# Side-chain replacements in a minibinder against a DUF6265 protein

Target, a DUF6265 domain-containing protein from Sphingomonadales: MRRFLVAAAALASAPAAAADFAWMSGCWQQTREDRWTEECWTVPRAGQLMGSGRSGDASGVRSFEFMRIAPGEDGVPVFWGAPGGSPAVPFRQVSTGAREVVFENPVHDFPTRVRYWRDGETLNAEISGREGTKSMSWRFVRM

Starting minibinder, 63 residues: MTKEERKKEAKKIFLEMLKEMGLEDVNYKIYYWESPDGKAIYAFLEYIDKNGEKDPLAINLRA

Predicted complex (target, then binder):
């Protein structure tokens, strides 16, 4: 009595990595002469990261912000930006890669888009308006 | 301070910063992130440096 063995060779593809953003963690700096910009992010816990940003020059601090990345109500990550400690504005994740994420809020006046990615040892950040216009970016190295 | 007065103050601060950097004649653009409660702005100035690269300045202003 012969049994047919049906071996389904499933190519186990790893799912696209769940966006945990550990690649953003740490403190990061861009300097240019006496001007400086810093961002620090905690390691993720249950998908949440706490962040802070500062910039300034030889005279002192010129700006600061608080930030948070956390799952929204439907589980999709949301970036919360709170410049100067003002009430936070949400930006919903619209794409992600191994070391890249894009968040958008299309009804915000500016920015409508926030992007983070790693390029080698750098952390890069970009904010932009609708359709990628009015972009500003930073290239950070680890502090 | 009204919203328009905060924007005017932010521009004044940026122009003073550019002067201190020796960049009085540079072309620039200013963008504003207004807080949802209307009490603050986070302002950004973009200019193109001598190497052709964008360089951002940022300030916060509160009511």
């Amino acid at each position: 009595m012969r049994r047919f063995l049906v071996a389904a060779a499933a190519l186990a593809s790893a799912p696209a990595a769940a966006a945990d953003f550990a690649w953003m963690s740490g403190c990061w700096q861009q300097t240019r002469e006496d001007r400086w910009t810093e961002e620090c992010w905690t390691v993720p816990r249950a998908g949440q990261l706490m962040g802070s940003g500062r910039s300034g020059d030889a005279s002192g601090v010129r700006s600061f912000e608080f930030m948070r990345i956390a799952p929204g109500e439907d589980g999709v990550p949301v970036f919360w930006g709170a410049p100067g400690g003002s009430p936070a504005v949400p930006f919903r994740q619209v794409s992600t890669g191994a070391r890249e994420v894009v968040f958008e809020n299309p009804v915000h006046d500016f920015p409508t888009r926030v992007r983070y990615w790693r390029d080698g040892e750098t952390l890069n950040a970009e904010i932009s308006g609708r359709e990628g216009t009015k972009s500003m970016s930073w290239r950070f190295v680890r502090m | 301070m009204t919203k328009e007065e905060r924007k005017k103050e932010a521009k004044k601060i940026f122009l003073e910063m550019l002067k201190e950097m020796g960049l009085e004649d540079v072309n620039y653009k200013i963008y504003y992130w207004e807080s949802p409660d209307g009490k603050a702005i986070y302002a950004f100035l973009e200019y193109i440096d001598k190497n052709g690269e964008k360089d951002p300045l940022a300030i916060n202003l509160r009511a």

The site was a face of the target's strands and adjoining loops. It included a nonpolar patch (Phe110, Ile127, Met136, Trp138), a neighboring surface around Pro83, Val89 and His108, and a polar stretch from Arg62 to Glu65. The binder met it with three strands and a helix. Every structure and binding effect described here was a computational prediction, not a measurement.

## The strands across the site

Following A58V, the complex showed improved predicted binding. Ala58, on the binder's third strand, had only grazed target Ser55, Arg62 and Ser63, whereas valine packed against Ser63. The branched side chain suits a strand and probably filled a small gap, although binder Tyr42 stopped packing on target Glu65. This variant became the running best.

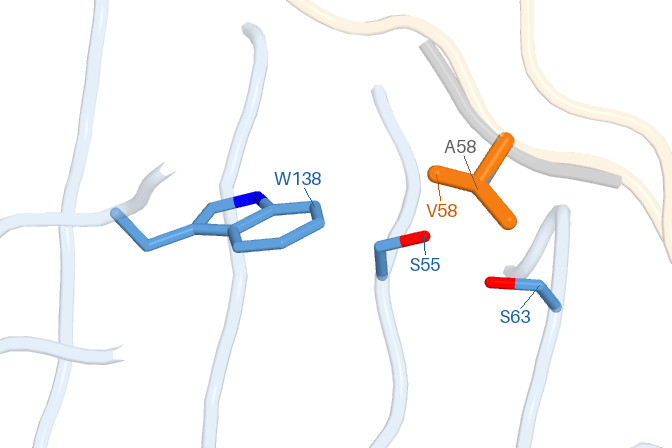
A58V beside target Ser55, Ser63 and Trp138, with the old side chain in gray, the new one in orange and target residues in blue. Each close-up shows one of several predicted models, with close polar atoms joined by dashes; a bond that most other predictions lack is treated as absent in the text.

The predicted outcome for Y31V+W33I, compared with the running best, was a large loss. On the binder's first strand, Tyr31 had rested on target Phe110, Lys134 and Met136, while Trp33 had covered Gly81, Pro83, Val89, Phe91 and Pro111 and hydrogen-bonded to His108. The variant could not be placed reliably on the target. Short aliphatic chains probably could not cover what the rings had, though the two replacements' effects were not separable.

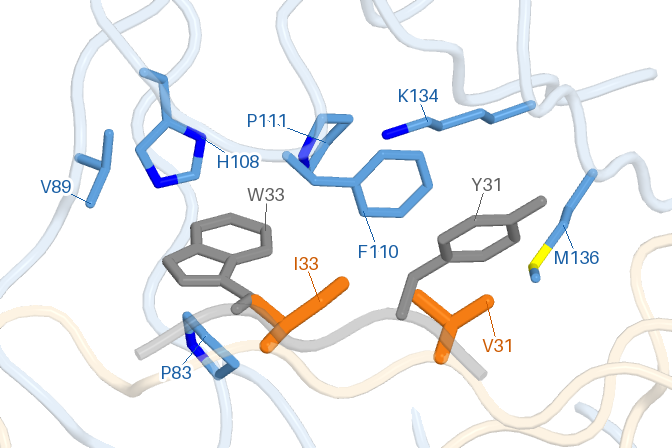
Y31V+W33I laid onto the earlier pose, with target Pro83, Val89, His108, Phe110 and Met136.

The Y42Q change helped predicted binding and was kept. Tyr42, on the binder's second strand, had packed on target Ser63 and Pro83 and formed a hydrogen bond with Glu65. Glutamine retained only the Pro83 contact, so the contacts did not explain the gain. A flexible polar chain may simply have suited this spot better than a ring.

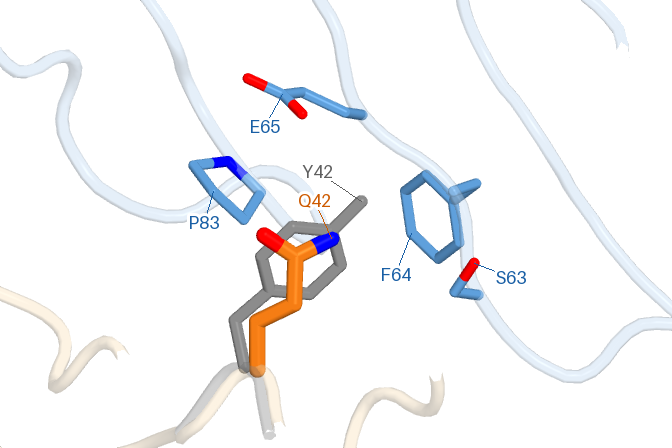
Y42Q with target Ser63, Phe64, Glu65 and Pro83.

K29D+Q42K was evaluated next, and the prediction was favorable. Binder Lys42 still lay against target Pro83 and added a salt bridge to Glu65, pairing a nonpolar stem with a charged tip. Position 29, on the first strand, had no lasting target contact as lysine or aspartate. The salt bridge was the likelier cause, but it was not isolated, and both replacements were carried forward.

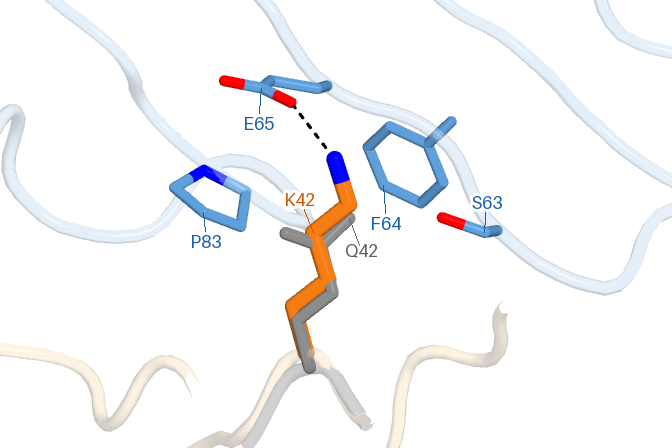
Q42K with target Ser63, Phe64, Glu65 and Pro83.

## Around target His108 and Phe110

The binder bearing E34L performed about like the running best in the prediction. Glu34, on the first strand, had sat near the like charge of target Asp109. Leucine removed that pairing and brushed target His108, to which binder Trp33 gained a hydrogen bond. The repulsion had apparently cost little, and Glu34 stayed.

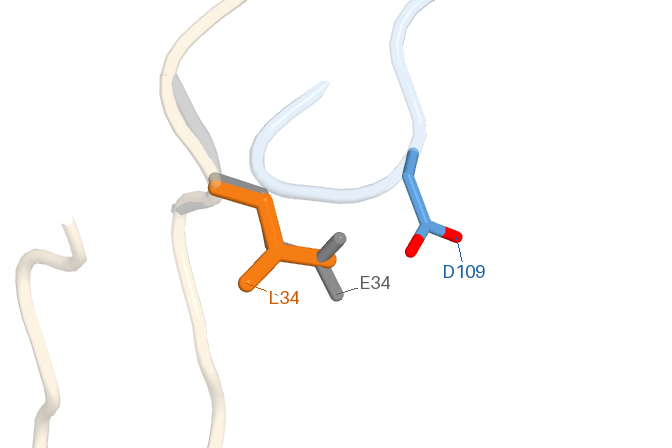
E34L beside target Asp109.

Following F44A, predicted binding was severely impaired. Phe44, on the binder's second strand, had packed into target Phe110, Ile127, Met136 and Trp138, and alanine reached only Met136. Binder Trp33 shifted onto Phe110 and Ile127, giving up Gly81, Pro83 and Val89. This suggested that the tryptophan moved toward the vacated space at the expense of its own patch.

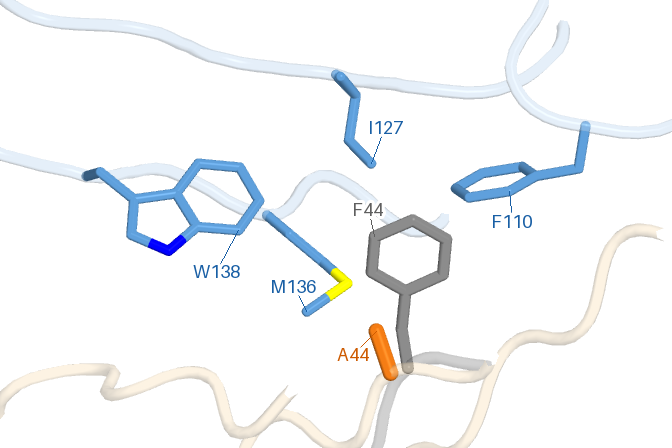
F44A with target Phe110, Ile127, Met136 and Trp138.

The computed outcome for W33Y was a loss. Tyrosine held on to target Pro83, Val89 and His108 but not Gly81, Phe91 or Pro111. Binder Glu34 no longer sat near target Asp109, yet that did not compensate. A single ring seemed too small for the surface that the indole had spanned.

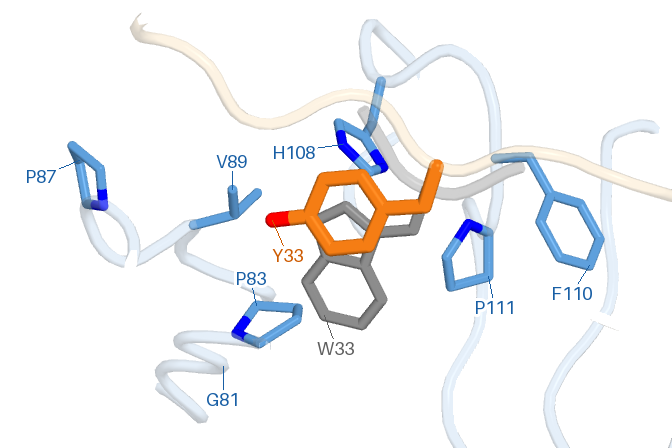
W33Y with target Gly81, Pro83, Val89, His108 and Pro111.

F44V+D55S was predicted to hurt binding badly, and no dependable pose emerged. The variant shortened the binder's side chain in the nonpolar patch and removed third-strand Asp55, which had formed salt bridges with target Arg32 and Arg35. Given F44A, the missing ring could have been enough, so the importance of Asp55 remained open.

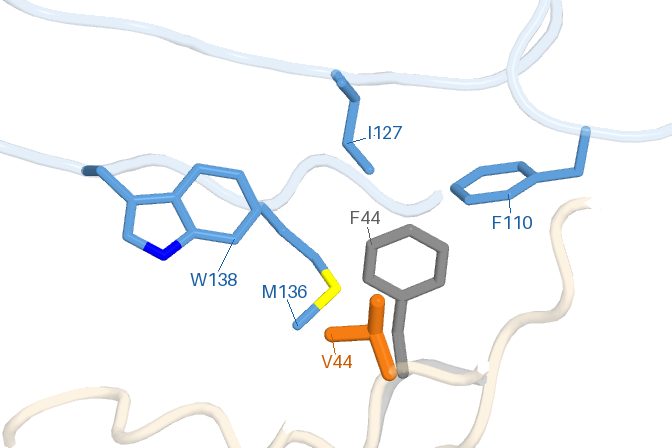
F44V with target Phe110, Ile127, Met136 and Trp138.

## Target Met136, Trp138 and their surroundings

For E46Q+L61I, the computed call was favorable, and both replacements were kept. Glu46, on the binder's second strand, had packed on target Met136. Glutamine preserved that contact and added a hydrogen bond to the backbone of target Ser135, plausibly because an amide can donate where a carboxylate cannot. Third-strand position 61 made no persistent target contact before or after, but a contribution from isoleucine could not be excluded.

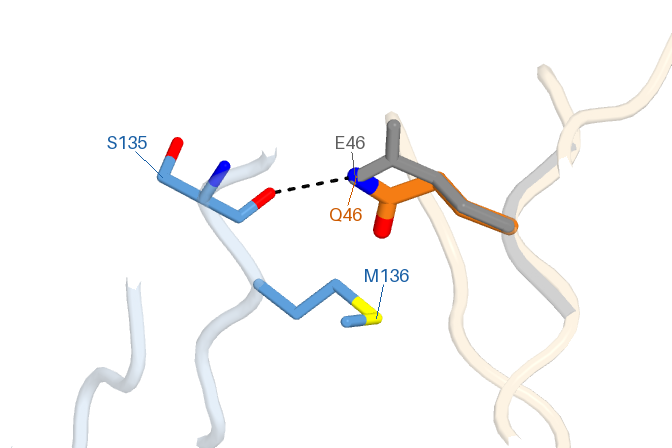
E46Q with target Ser135 and Met136.

The binder bearing F44E fell far below the running best in predicted binding and had no reliable pose. Glutamate offered a charge where the ring had met target Phe110, Ile127, Met136 and Trp138. Burying a carboxylate without a partner is costly, which probably compounded the lost packing.

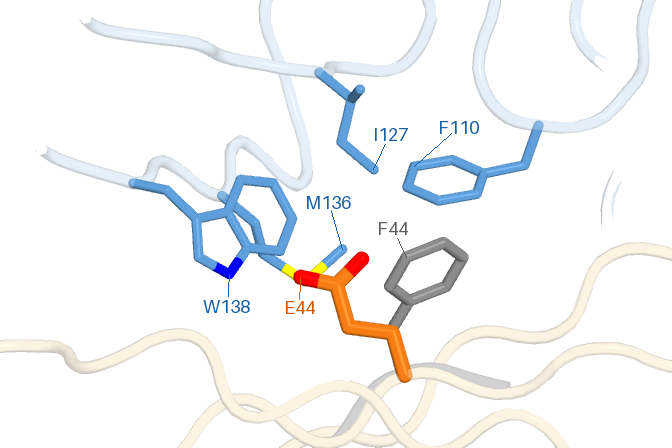
F44E laid onto the earlier pose, with target Phe110, Ile127, Met136 and Trp138.

Following E20Y+W33T, predicted binding dropped sharply, leaving the binder's placement uncertain. Glu20, on the binder's helix, had only skimmed target Arg62, whereas Trp33 had covered the surface around target Pro83 and Val89. Since even tyrosine had fallen short at position 33, the much smaller threonine was the likelier cause, though Tyr20 was not tested alone.

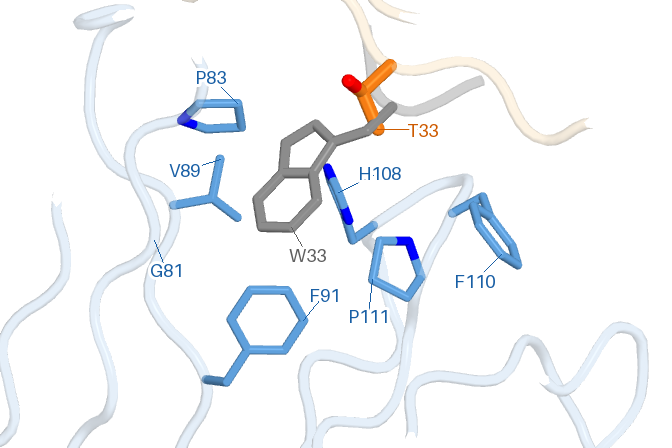
W33T laid onto the earlier pose, with target Pro83, Val89, Phe91, His108 and Pro111.

The predicted outcome for V58I was a loss. In the running best, binder Val58 lightly touched target Ser55, Arg62, Ser63 and Trp138, and isoleucine packed more closely on Ser55, Ser63 and Trp138. More contact was therefore no guarantee of improvement. With alanine also less favored, the space appeared to fit valine and to be crowded by an extra carbon.

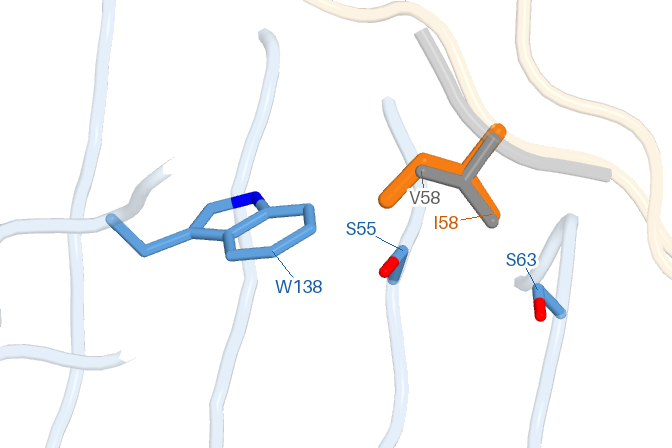
V58I with target Ser55, Ser63 and Trp138.

## The rim of the interface

S35D+L45V hurt predicted binding severely and yielded no trustworthy pose. Binder Ser35, in a loop, had just reached target Ser86, and second-strand Leu45 had no stable target contact. Those contacts did not account for the result. A disturbed loop or altered packing within the binder was possible, and neither replacement was isolated.

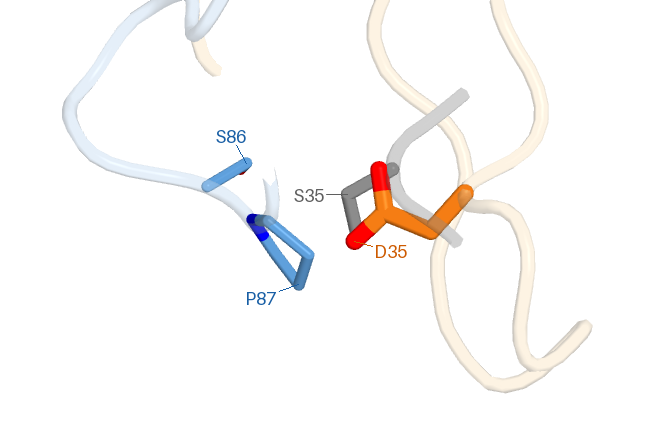
S35D near target Ser86 and Pro87.

Y32F was evaluated, and the prediction was about neutral. Either ring at this first-strand position only grazed target Phe110, and binder Trp33 gained a hydrogen bond to target His108. The hydroxyl seemed dispensable, but the replacement was not adopted.

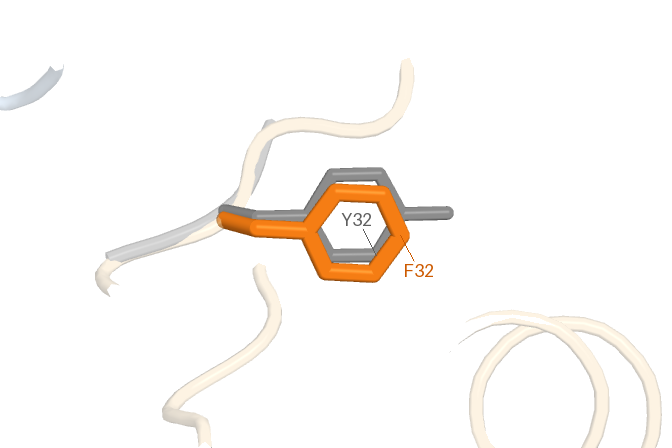
Y32F, with no target residue close enough to be drawn.

The binder bearing M17Q roughly matched the running best in predicted binding and was set aside. Glutamine, similar in length to methionine, packed from the helix onto target Arg62 as before. Binder Arg62 gained a hydrogen bond to target Ser86, while binder Met21 lost its packing on target Arg35. These shifts may have offset each other or mattered little.

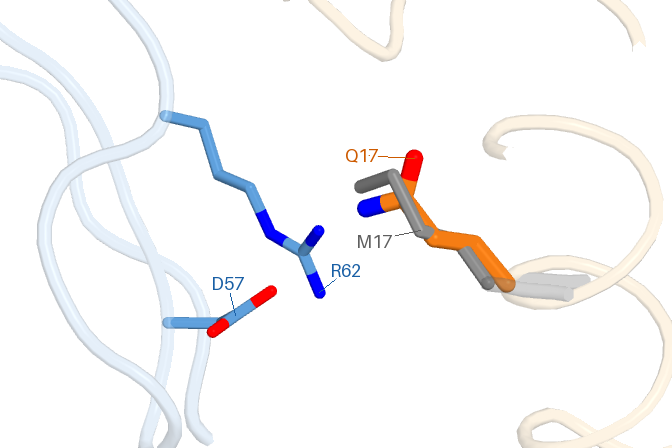
M17Q with target Asp57 and Arg62.

Following Y32F+Y47N, predicted binding was greatly impaired, with no convincing pose. Binder Tyr32 and second-strand Tyr47 had made only glancing contact with target Phe110 and Arg35, respectively. Because Y32F alone had been neutral, the result pointed to Y47N. The ring may have supported the binder's own fold, and asparagine is a poor strand former.

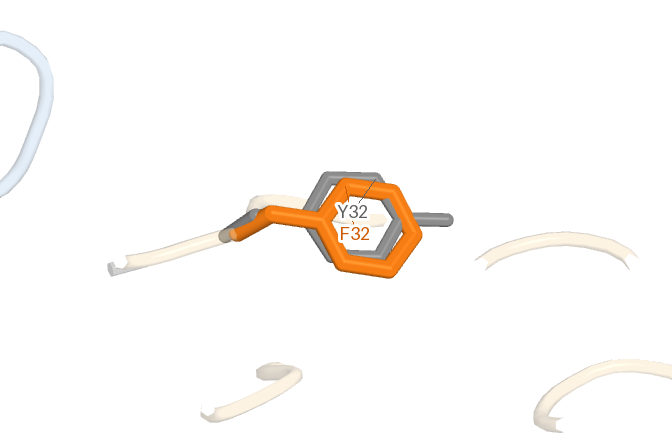
Y32F, shown without target residues because none lay close enough.

## The binder's second strand and its neighbors

The computed outcome for R6M+A40S was a gain, and both replacements entered the running best. Position 6, on the helix, had no regular target contact with either side chain. Second-strand Ala40 had none either, while serine just touched target Pro83 and Ser86. A small polar group may have suited that loop, but such light contact did not explain the gain or assign it to either replacement.

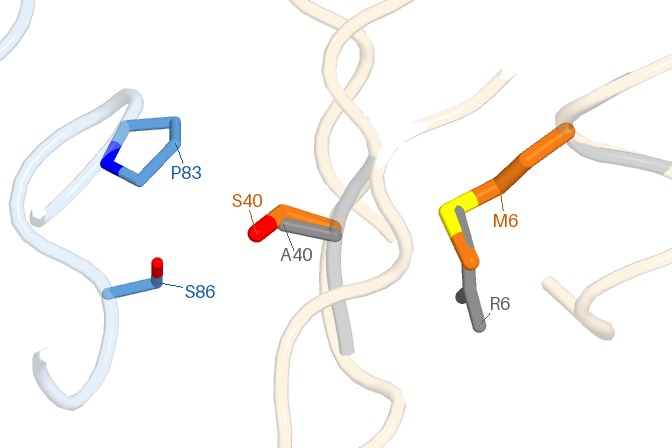
R6M+A40S, with target Pro83 and Ser86.

K42G+F44L was predicted to hurt binding heavily, and the pose became unreliable. Glycine removed the binder side chain that had bridged to target Glu65 and rested on Pro83, and it may have loosened the strand. Leucine kept position 44 nonpolar but lacked the flat ring that had met target Phe110 and Trp138. Either could have contributed.

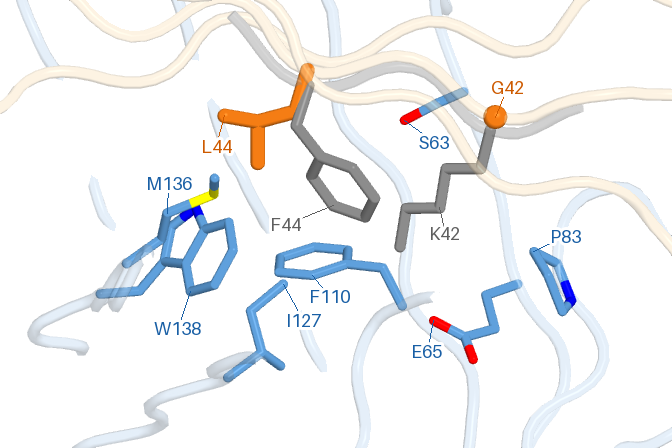
K42G+F44L with target Glu65, Pro83, Phe110, Ile127, Met136 and Trp138.

For Y32V+F44G, the computed call was strongly unfavorable. Binder Val32 grazed target Phe110 as tyrosine had, while Gly44 kept only faint contact with target Met136. Binder Trp33 again moved onto target Phe110 and Ile127, this time leaving Gly81, Val89 and Phe91, and a new salt bridge from binder Lys3 to target Asp109 did not compensate. The resemblance to F44A suggested the emptied patch as the main cause, though Y32V was not tested separately.

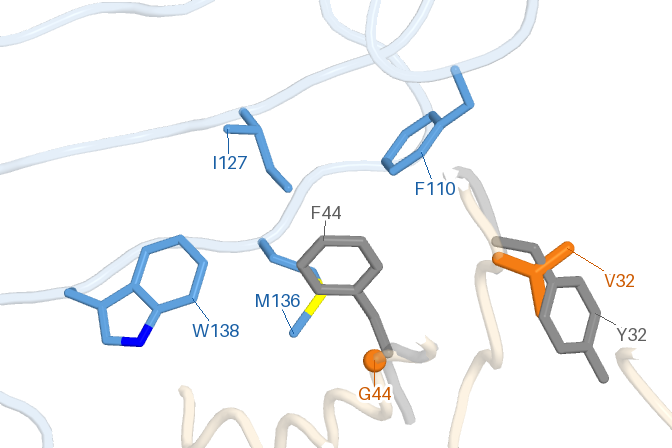
Y32V+F44G with target Phe110, Ile127, Met136 and Trp138.

## What the target wanted from a binder

The best design overall carried R6M+K29D+A40S+Y42K+E46Q+A58V+L61I. Its predicted binding was far better than that of the start, and its interface was modelled with confidence.

Final sequence: MTKEEMKKEAKKIFLEMLKEMGLEDVNYDIYYWESPDGKSIKAFLQYIDKNGEKDPLVINIRA

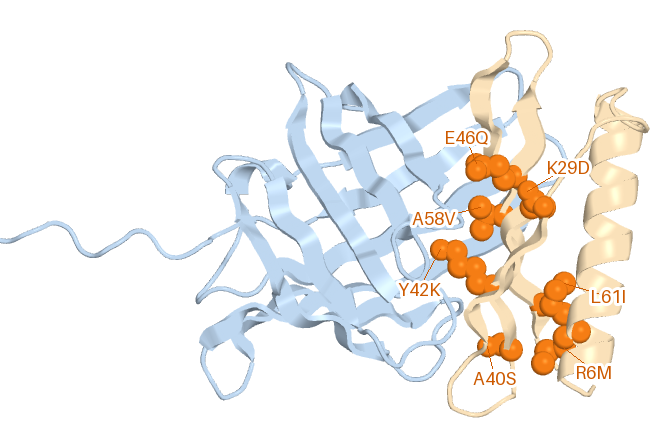
The final complex, with the target in pale blue, the binder in pale orange and side chains that differ from the start as orange spheres.

The predictions favored two large aromatic side chains on the binder: Phe44 against target Phe110, Ile127, Met136 and Trp138, and Trp33 across the surface around target Pro83, Val89 and His108. Every variant that replaced either fared worse. Position 58 favored valine over both alanine and isoleucine. The favored designs also had lysine at 42, reaching target Glu65, and glutamine at 46, reaching the backbone of target Ser135, though each arrived alongside another replacement.

Other binder contacts persisted without being tested alone. Tyr31 lay on target Phe110 and Met136, Asp49 and Asp55 paired with target Arg32 (Asp55 also with Arg35), and Asn60 made a backbone hydrogen bond to target Arg62. Positions 17, 32 and 34 tolerated the single replacements tried.

The predictions argued against shrinking either aromatic anchor, putting charge into the nonpolar patch or overfilling position 58. They also argued against treating lightly contacting binder residues, such as Tyr47, as free to change.